The target was an archaeal HTH cro/C1-type domain-containing protein.

Target sequence: MISKKESYDYVAAKFIPIVRSKAAMVLFSEYGLTQQSISKMLGVSQAEVSKYLSGKGTKDEGIKISDRDIEAFAQSIVIKDEYNAQKIVCGICPKGASKSCHIMIK

Starting nanobody, numbered sequentially along its chain: EVQLAESGGGLVEPGGSLRLSCAASGRTDSILMNGWGRQAPGKQRELVATILAGGKTNYVDSVKGRFTISRDNAKNTVYLQMNSLKPEDTAVYYCNAVYLDDNLDPLTSWGQGTQVTVSS

Folding the sequences together gives this model.
């Protein structure tokens, strides 16, 4: 009962924000995108993007996401390949939460 | 409004080399990323090599070490050097650009494609 809800809440509250934060950094520093463009691409507010880029965003709470995976995710977002973006997120998502990861993709 | 024109495709023997060129025109100052995709018969188009405005390159594993993407900013031209070609590399190759429009929204342009055939 609680474990399935806890897994979903974990993905929404912890995992997805970390992926978004790391992707925002790549989109800003490597692609040179504005915060407005990043906000549109990631489906988050500009305030959230500003928070991610200032280092005041989501903390790394032991979640290990490779640079290669984040780079691939960011690229998929930029080219609007929603299927591949979802596939990457689901592939790096902790066990038992893969269905919850679809809420990140717009 | 970025227009792309590919050239350099052709027929080549396994182990051979080709160099593809992609001339860009229009809003080239707004380009965030250039790339090369390929589409084999019956398969989806896949990006195989990309180069960011800052120069960082990425490759899919199947071409890494054999293909090199580069860009000549003075000529607004992107190249794909393809070495050690295999029959599996046979595809239509499309050059790609992702750029920002006037509203700062990213847009993607693809060229018309150039055929690369690797066969004995």

All structures and effects on binding described here were computed rather than measured.

## Step 1: L52G and D105S

Two swaps were made in the starting nanobody. In CDR2, L52G removed a leucine that lay against the target's Glu30 and Tyr31, and in CDR3, D105S removed an aspartate that formed a salt bridge with the target's Lys40. The variant came out far behind in the prediction, leaving the starting design as the incumbent. It could not be placed reliably on the target, and the loss of either the nonpolar contact or the charge pair may have been responsible.

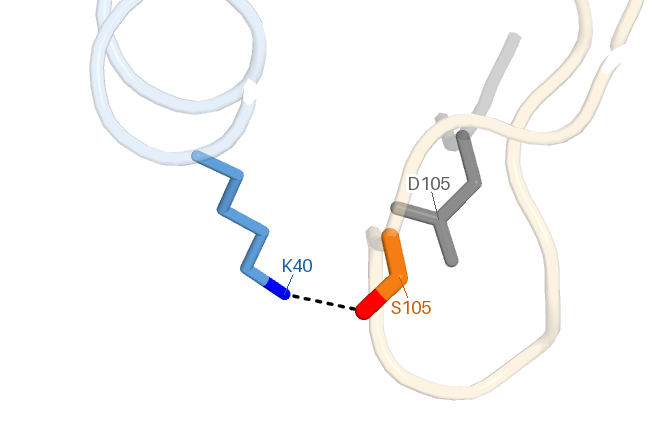
D105S beside the target's Lys40, with the old side chain in gray, the new one in orange and target residues in blue. Throughout, dashed lines are the polar contacts of just the one model drawn; a bond that most other predictions lack is treated as absent in the text.

## Step 2: V98I

Val98 in CDR3, which rested on the target's Val78, was enlarged by one carbon to isoleucine. Predicted binding was essentially unchanged, and the swap was not kept. Ile98 made no consistent contact, and the binder's Leu100 lost touch with the target's Leu33, suggesting that neither original contact was decisive.

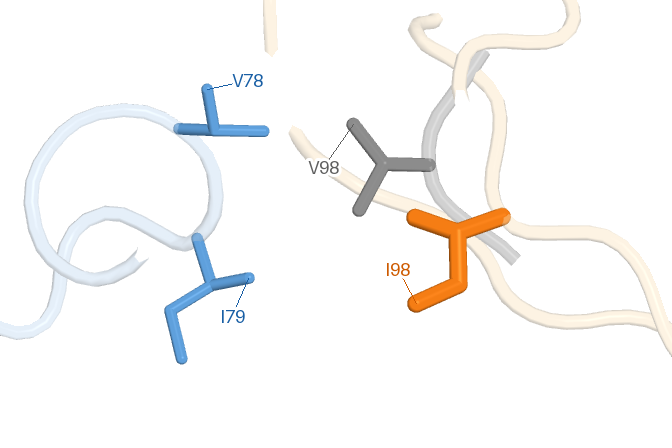
V98I with the target's Val78 and Ile79.

## Step 3: L52Y

The binder's Leu52, in contact with the target's Glu30 and Tyr31, was exchanged for tyrosine. This variant underperformed in silico and was discarded. No dependable binding geometry emerged, but a rigid aromatic ring may have been too bulky for the space beside the target's Tyr31.

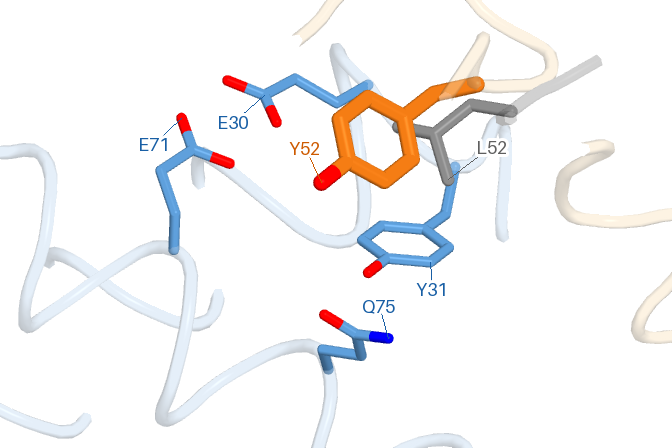
L52Y near the target's Glu30, Tyr31, Glu71 and Gln75.

## Step 4: P106M

Methionine replaced Pro106 in CDR3, which touched the target's Met41 and Lys80 and hydrogen-bonded to the latter through its backbone. The modelled interface deteriorated sharply, so proline stayed. The complex was too uncertain to show why, although a longer nonpolar side chain may have given up proline's restraint on the loop without adding a compensating interaction.

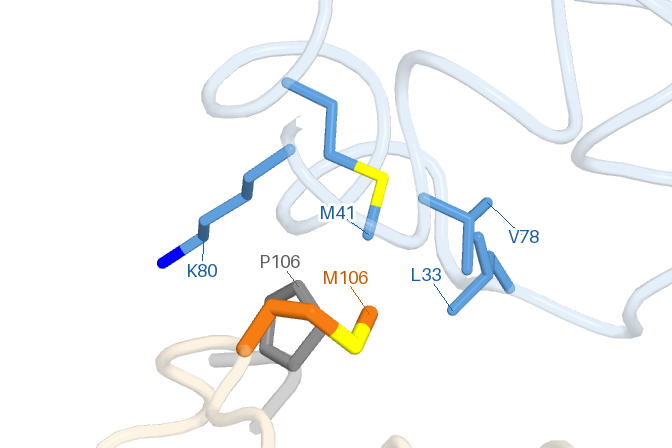
P106M among the target's Leu33, Met41, Val78 and Lys80.

## Step 5: L32S

Leu32 in CDR1, which leaned on the target's Leu33, became a small, polar serine. The variant came out level in the prediction and was not adopted. Ser32 only grazed the target's Tyr31 and Leu33, while the binder's Leu47 and Leu104 gained contacts with the target's Gln75 and Thr34, respectively. These gains may have offset the loss, or the leucine may have contributed little.

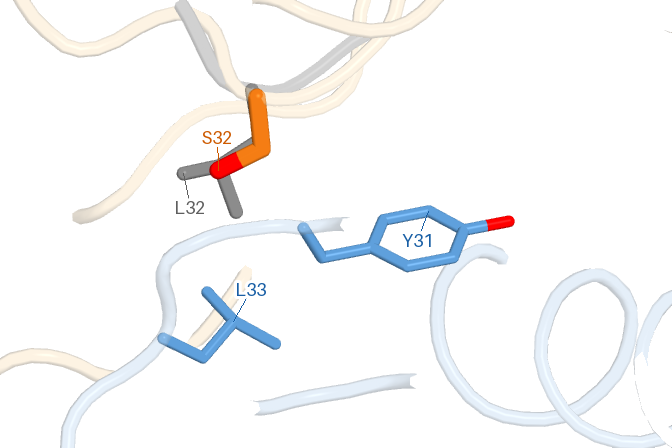
L32S beside the target's Tyr31 and Leu33.

## Step 6: M33S

Serine was next placed at Met33 in CDR1, whose side chain lay against the target's Tyr31 and Gln75. The swap was expected to reduce affinity and was dropped. The nanobody's position became uncertain, plausibly because serine is too short and polar to cover a tyrosine ring as methionine can.

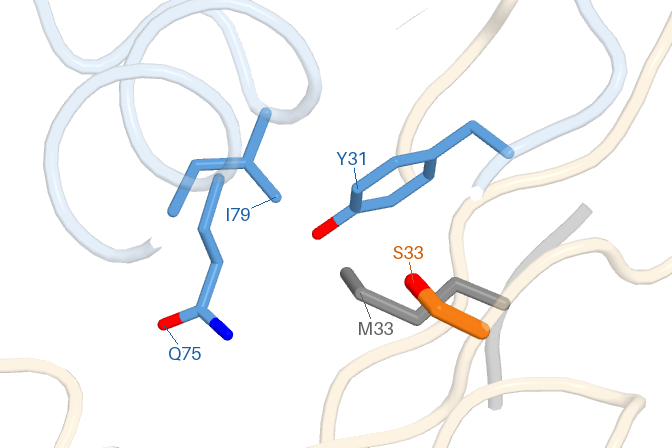
M33S with the target's Tyr31, Gln75 and Ile79.

## Step 7: L104V and D105H

Neighbouring CDR3 residues changed together. L104V shortened a leucine that only brushed the target's Thr34, Gln36 and Ser37, and D105H replaced the aspartate paired with the target's Lys40. The variant fell behind the incumbent in the prediction, and its orientation was poorly defined. Histidine cannot offer lysine a negative charge, which is one possible cause, though the valine's share could not be separated.

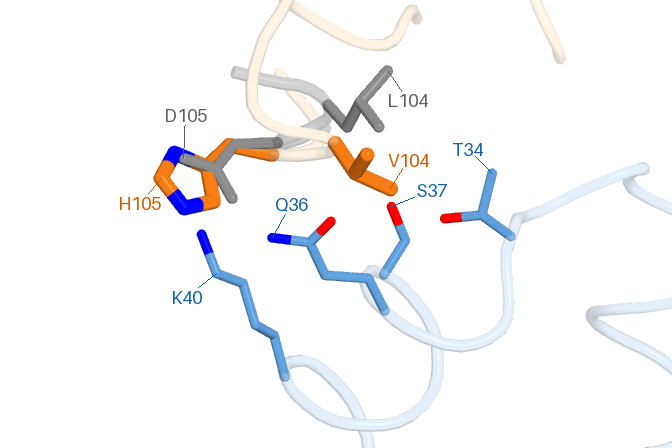
L104V and D105H laid onto the incumbent's pose, with the target's Thr34, Gln36, Ser37 and Lys40.

## Step 8: L104N and P106F

The binder's Leu104, lightly touching the target's Thr34, Gln36 and Ser37, became asparagine, while Pro106, against the target's Met41 and Lys80, became phenylalanine. Together the swaps were predicted to diminish binding greatly, and neither was retained. No trustworthy arrangement was obtained. The result echoed P106M and was consistent with large hydrophobic groups being unsuitable at position 106, although Asn104 may also have contributed.

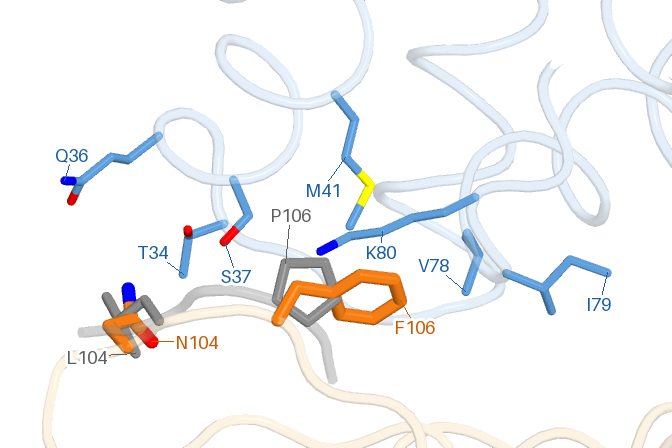
L104N and P106F laid onto the incumbent's pose, with target residues including Gln36, Ser37, Met41 and Lys80.

## Step 9: L32W and L100M

Leu32 in CDR1 and Leu100 in CDR3 both touched the target's Leu33, and they became tryptophan and methionine, respectively. The pair underperformed heavily in silico and was set aside. With no reliable complex to inspect, crowding by the large indole ring seemed a reasonable explanation, but neither swap was tested alone.

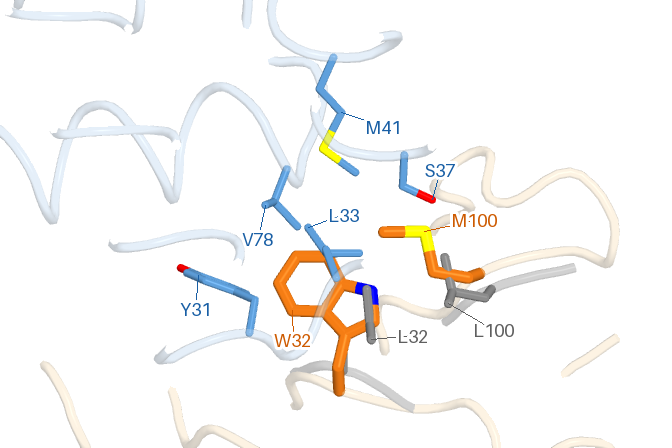
L32W and L100M laid onto the incumbent's pose, with target residues including Tyr31, Leu33 and Met41.

## Step 10: M33I

The binder's Met33, in contact with the target's Tyr31 and Gln75, was changed to isoleucine. The modelled interface improved, and this variant became the incumbent.

Ile33 kept the contact with Tyr31 but not with Gln75. Elsewhere, the binder's Leu104 settled against the target's Ser37 and Lys40, and its Pro106 reached the target's Ile79. The binder's Lys56 and Leu100 stopped packing against the target's Glu30 and Leu33, respectively, and its Asp105 lost the salt bridge to Lys40. This mixed exchange did not clearly explain the gain. Taken with M33S, it suggested that position 33 favors a hydrophobic side chain, perhaps especially a branched, less flexible one.

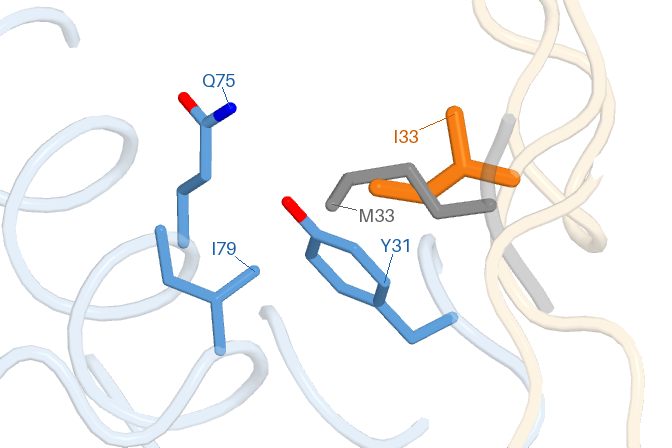
M33I with the target's Tyr31, Gln75 and Ile79.

## Step 11: K56G

With Ile33 in place, glycine replaced Lys56 in CDR2, which formed salt bridges with the target's Glu30 and Glu71. A large reduction in affinity was expected, so the lysine was kept. The variant had no well-defined placement. Removing the positive charge probably left both glutamates without their partner, and glycine may also have loosened the loop.

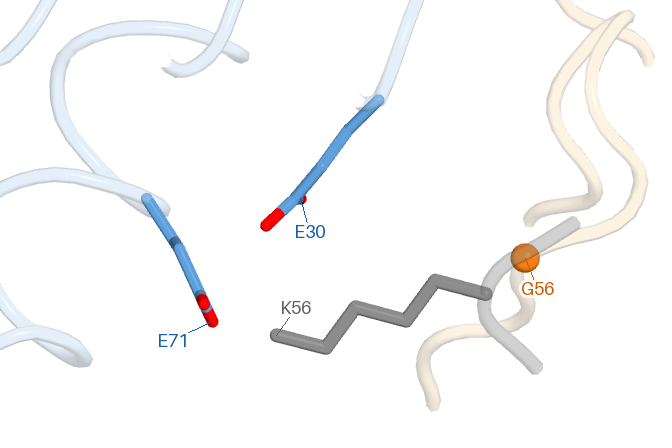
K56G beside the target's Glu30 and Glu71.

## Step 12: L104Y

The binder's Leu104, now resting on the target's Ser37 and Lys40, was swapped for tyrosine. The variant came out behind in the prediction and was not taken further. Tyr104 still met Lys40 but no longer Ser37, suggesting that the flat ring fitted this stretch of helix less well than leucine.

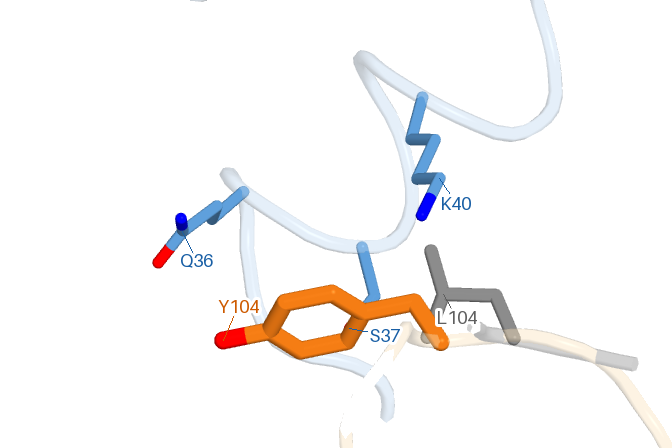
L104Y with the target's Gln36, Ser37 and Lys40.

## Step 13: P106Q

Glutamine replaced the binder's Pro106, which in the incumbent touched the target's Ile79 and Lys80. The swap was predicted to boost binding and was carried forward alongside M33I.

Gln106 lay against the target's Met41 and Lys80 and hydrogen-bonded to the backbone of its Ile77 and Val78. These two residues sit near the end of a helix, where carbonyl groups often lack partners. An amide can donate hydrogen bonds to such groups, whereas the similarly sized methionine cannot, which probably explains their opposite outcomes. Nearby, the binder's Asp105 switched its salt bridge from the target's Lys80 back to Lys40, and its Leu104 moved from the target's Ser37 and Lys40 to Gln36. The binder's Ile33 also gained contact with the target's Val78.

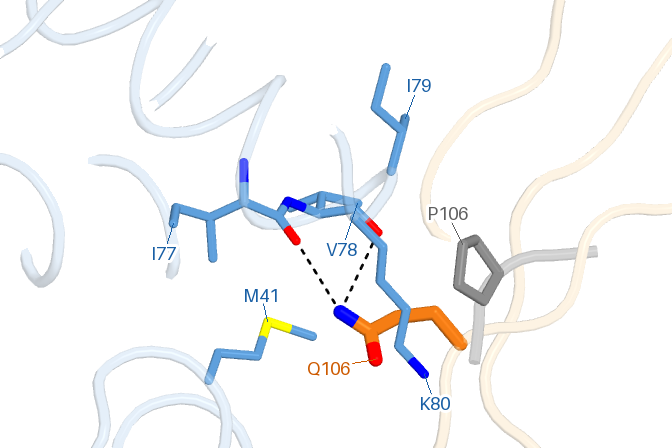
P106Q among the target's Met41, Ile77, Val78, Ile79 and Lys80.

## Step 14: L52Y

Tyrosine was tried again at the binder's Leu52, which in the new incumbent lay against the target's Tyr31. The modelled interface deteriorated severely, and the swap was rejected. Once more the nanobody could not be positioned with confidence. The same direction of change in two backgrounds pointed to a local difficulty in accommodating the ring.

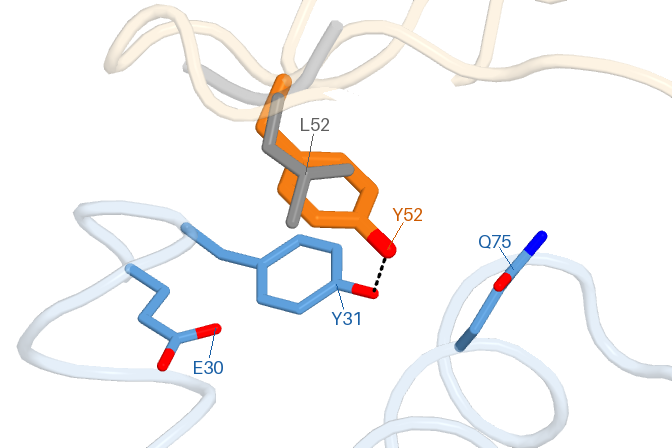
L52Y near the target's Glu30, Tyr31 and Gln75.

## Step 15: N103V

Asn103 in CDR3, whose backbone hydrogen-bonded to the target's Lys40, became valine. The variant performed about as well in silico as the incumbent, which stayed in place. Val103 made the same bond, as might be expected of a main-chain interaction that depends little on the side chain.

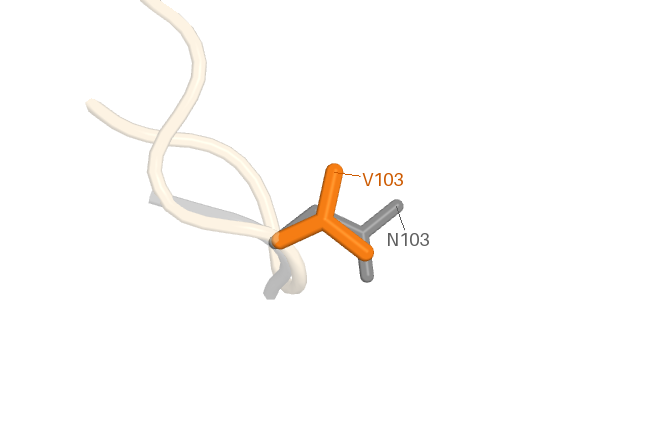
N103V, with no target residue close enough to be drawn.

## Step 16: L32T and G54E

Threonine replaced the binder's Leu32, then touching the target's Leu33 and Val78, and glutamate replaced Gly54 in CDR2, which shared a backbone-to-backbone hydrogen bond with the target's Glu30. The variant finished far behind in the prediction and was discarded, with its binding mode unresolved. Since serine had earlier been tolerated at position 32, G54E was the likelier cause, though it was not isolated. Glutamate could both strain a turn suited to glycine and repel Glu30.

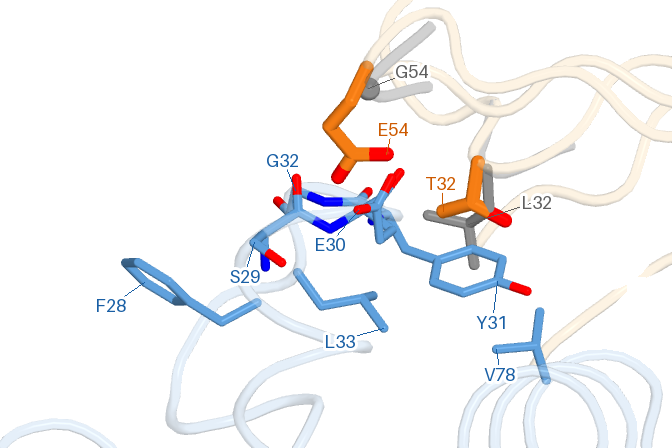
L32T and G54E laid onto the incumbent's pose, with target residues including Glu30, Tyr31, Leu33 and Val78.

## Step 17: K56T and L104N

The binder's Lys56, which lay along the target's Glu30 and paired with its Glu71, became threonine, while Leu104, against the target's Gln36, became asparagine. The combination was expected to reduce affinity substantially and was not kept. No reliable complex resulted. As with K56G, the lost charge offered an explanation, but L104N had also been part of a large predicted loss and could not be excluded.

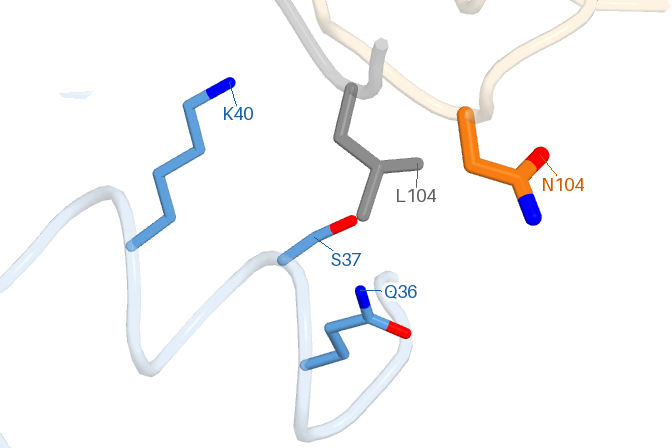
L104N with the target's Gln36, Ser37 and Lys40.

## Step 18: L52N and N58Q

Both swaps fell in CDR2. Asparagine replaced Leu52, which touched the target's Tyr31, and glutamine replaced Asn58, which had no persistent contact with the target. The variant outperformed the incumbent in silico and took its place.

Asn52 stayed against Tyr31 and added a hydrogen bond to the target's Glu30. Gln58 lay against the target's Glu71 and Gln75, hydrogen-bonding to Gln75 and to the backbone of Glu71. The binder's Thr50 also met Gln75 and regained its hydrogen bond there, while its Ile33 exchanged the target's Val78 for Gln75. Asparagine seemingly supplied polarity without extra bulk, and glutamine's additional methylene may have brought its amide within reach of the helix. Neither swap could be credited alone.

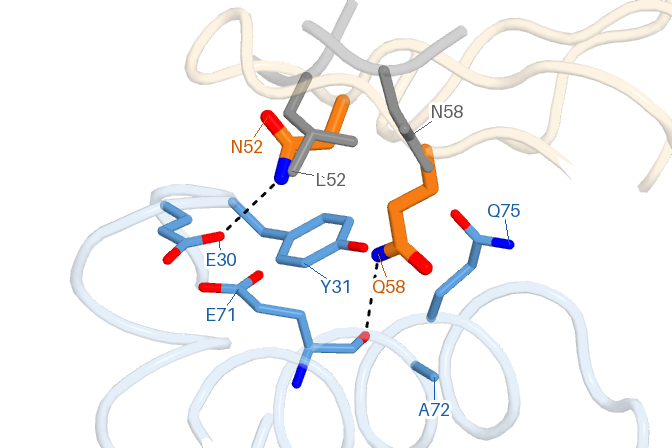
L52N and N58Q with the target's Glu30, Tyr31, Glu71, Ala72 and Gln75.

## Step 19: N52F

The binder's Asn52, hydrogen-bonded to the target's Glu30 and touching its Tyr31, was changed to phenylalanine. This was predicted to diminish binding markedly, so asparagine remained. Phe52 contacted the target's Tyr31 and Gln75 but could not hydrogen-bond to Glu30. The binder's Thr50 and Ile33 both lost their hold on Gln75, with Ile33 returning to the target's Val78. The ring appeared to displace its neighbours, in keeping with both tyrosine results.

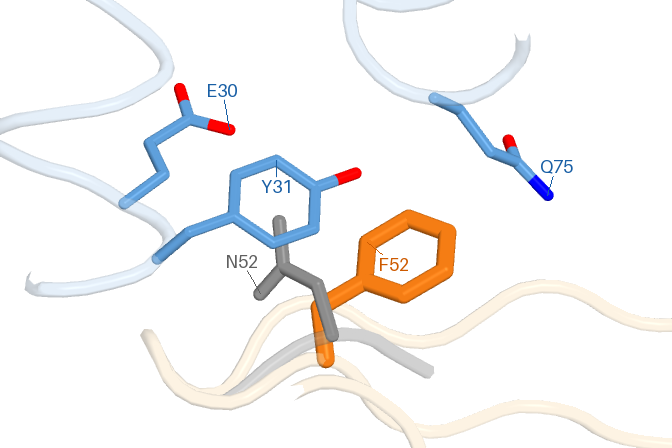
N52F beside the target's Glu30, Tyr31 and Gln75.

## The final design and the target's preferences

The best design was that of step 18, carrying M33I, L52N, N58Q and P106Q. It came out far ahead of the starting nanobody in the prediction, and its interface was modelled with confidence.

Final sequence: EVQLAESGGGLVEPGGSLRLSCAASGRTDSILINGWGRQAPGKQRELVATINAGGKTQYVDSVKGRFTISRDNAKNTVYLQMNSLKPEDTAVYYCNAVYLDDNLDQLTSWGQGTQVTVSS

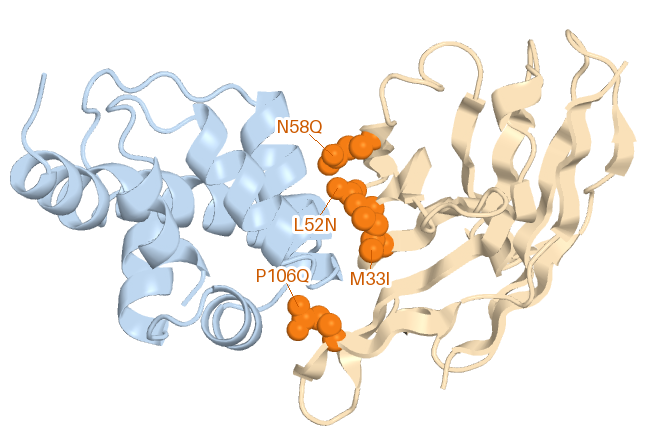
The final complex, with the target in pale blue, the binder in pale orange and the side chains that differ from the start as orange spheres.

The predictions favored moderately sized hydrophobic side chains surrounded by well-placed polar groups. The binder's Leu32, Ile33 and Val98 covered the target's Tyr31, Leu33, Val78 and Ile79, with isoleucine preferred to methionine, and methionine to serine, at position 33. Facing the target's Glu30, Glu71 and Gln75, the favored CDR2 combined a positive charge at 56, amides at 52 and 58, and hydrogen bonds from Thr50 and the backbone of Gly54. In CDR3, glutamine at 106 was preferred, probably for its hydrogen bonds to the target's backbone at Ile77 and Val78, while Leu104 and Asp105 met the target's Gln36 and Lys40. The framework's Asp61 also paired with the target's Arg68, though its importance was untested.

The predictions disfavored aromatic rings at binder position 52, tyrosine at 104, methionine at 106 and removal of Lys56. Tryptophan at 32, glutamate at 54, phenylalanine at 106 and loss of Asp105 also warranted caution, on the weaker evidence of paired swaps. Overall, the modelled target favored hydrogen-bonding groups of suitable reach over added hydrophobic bulk.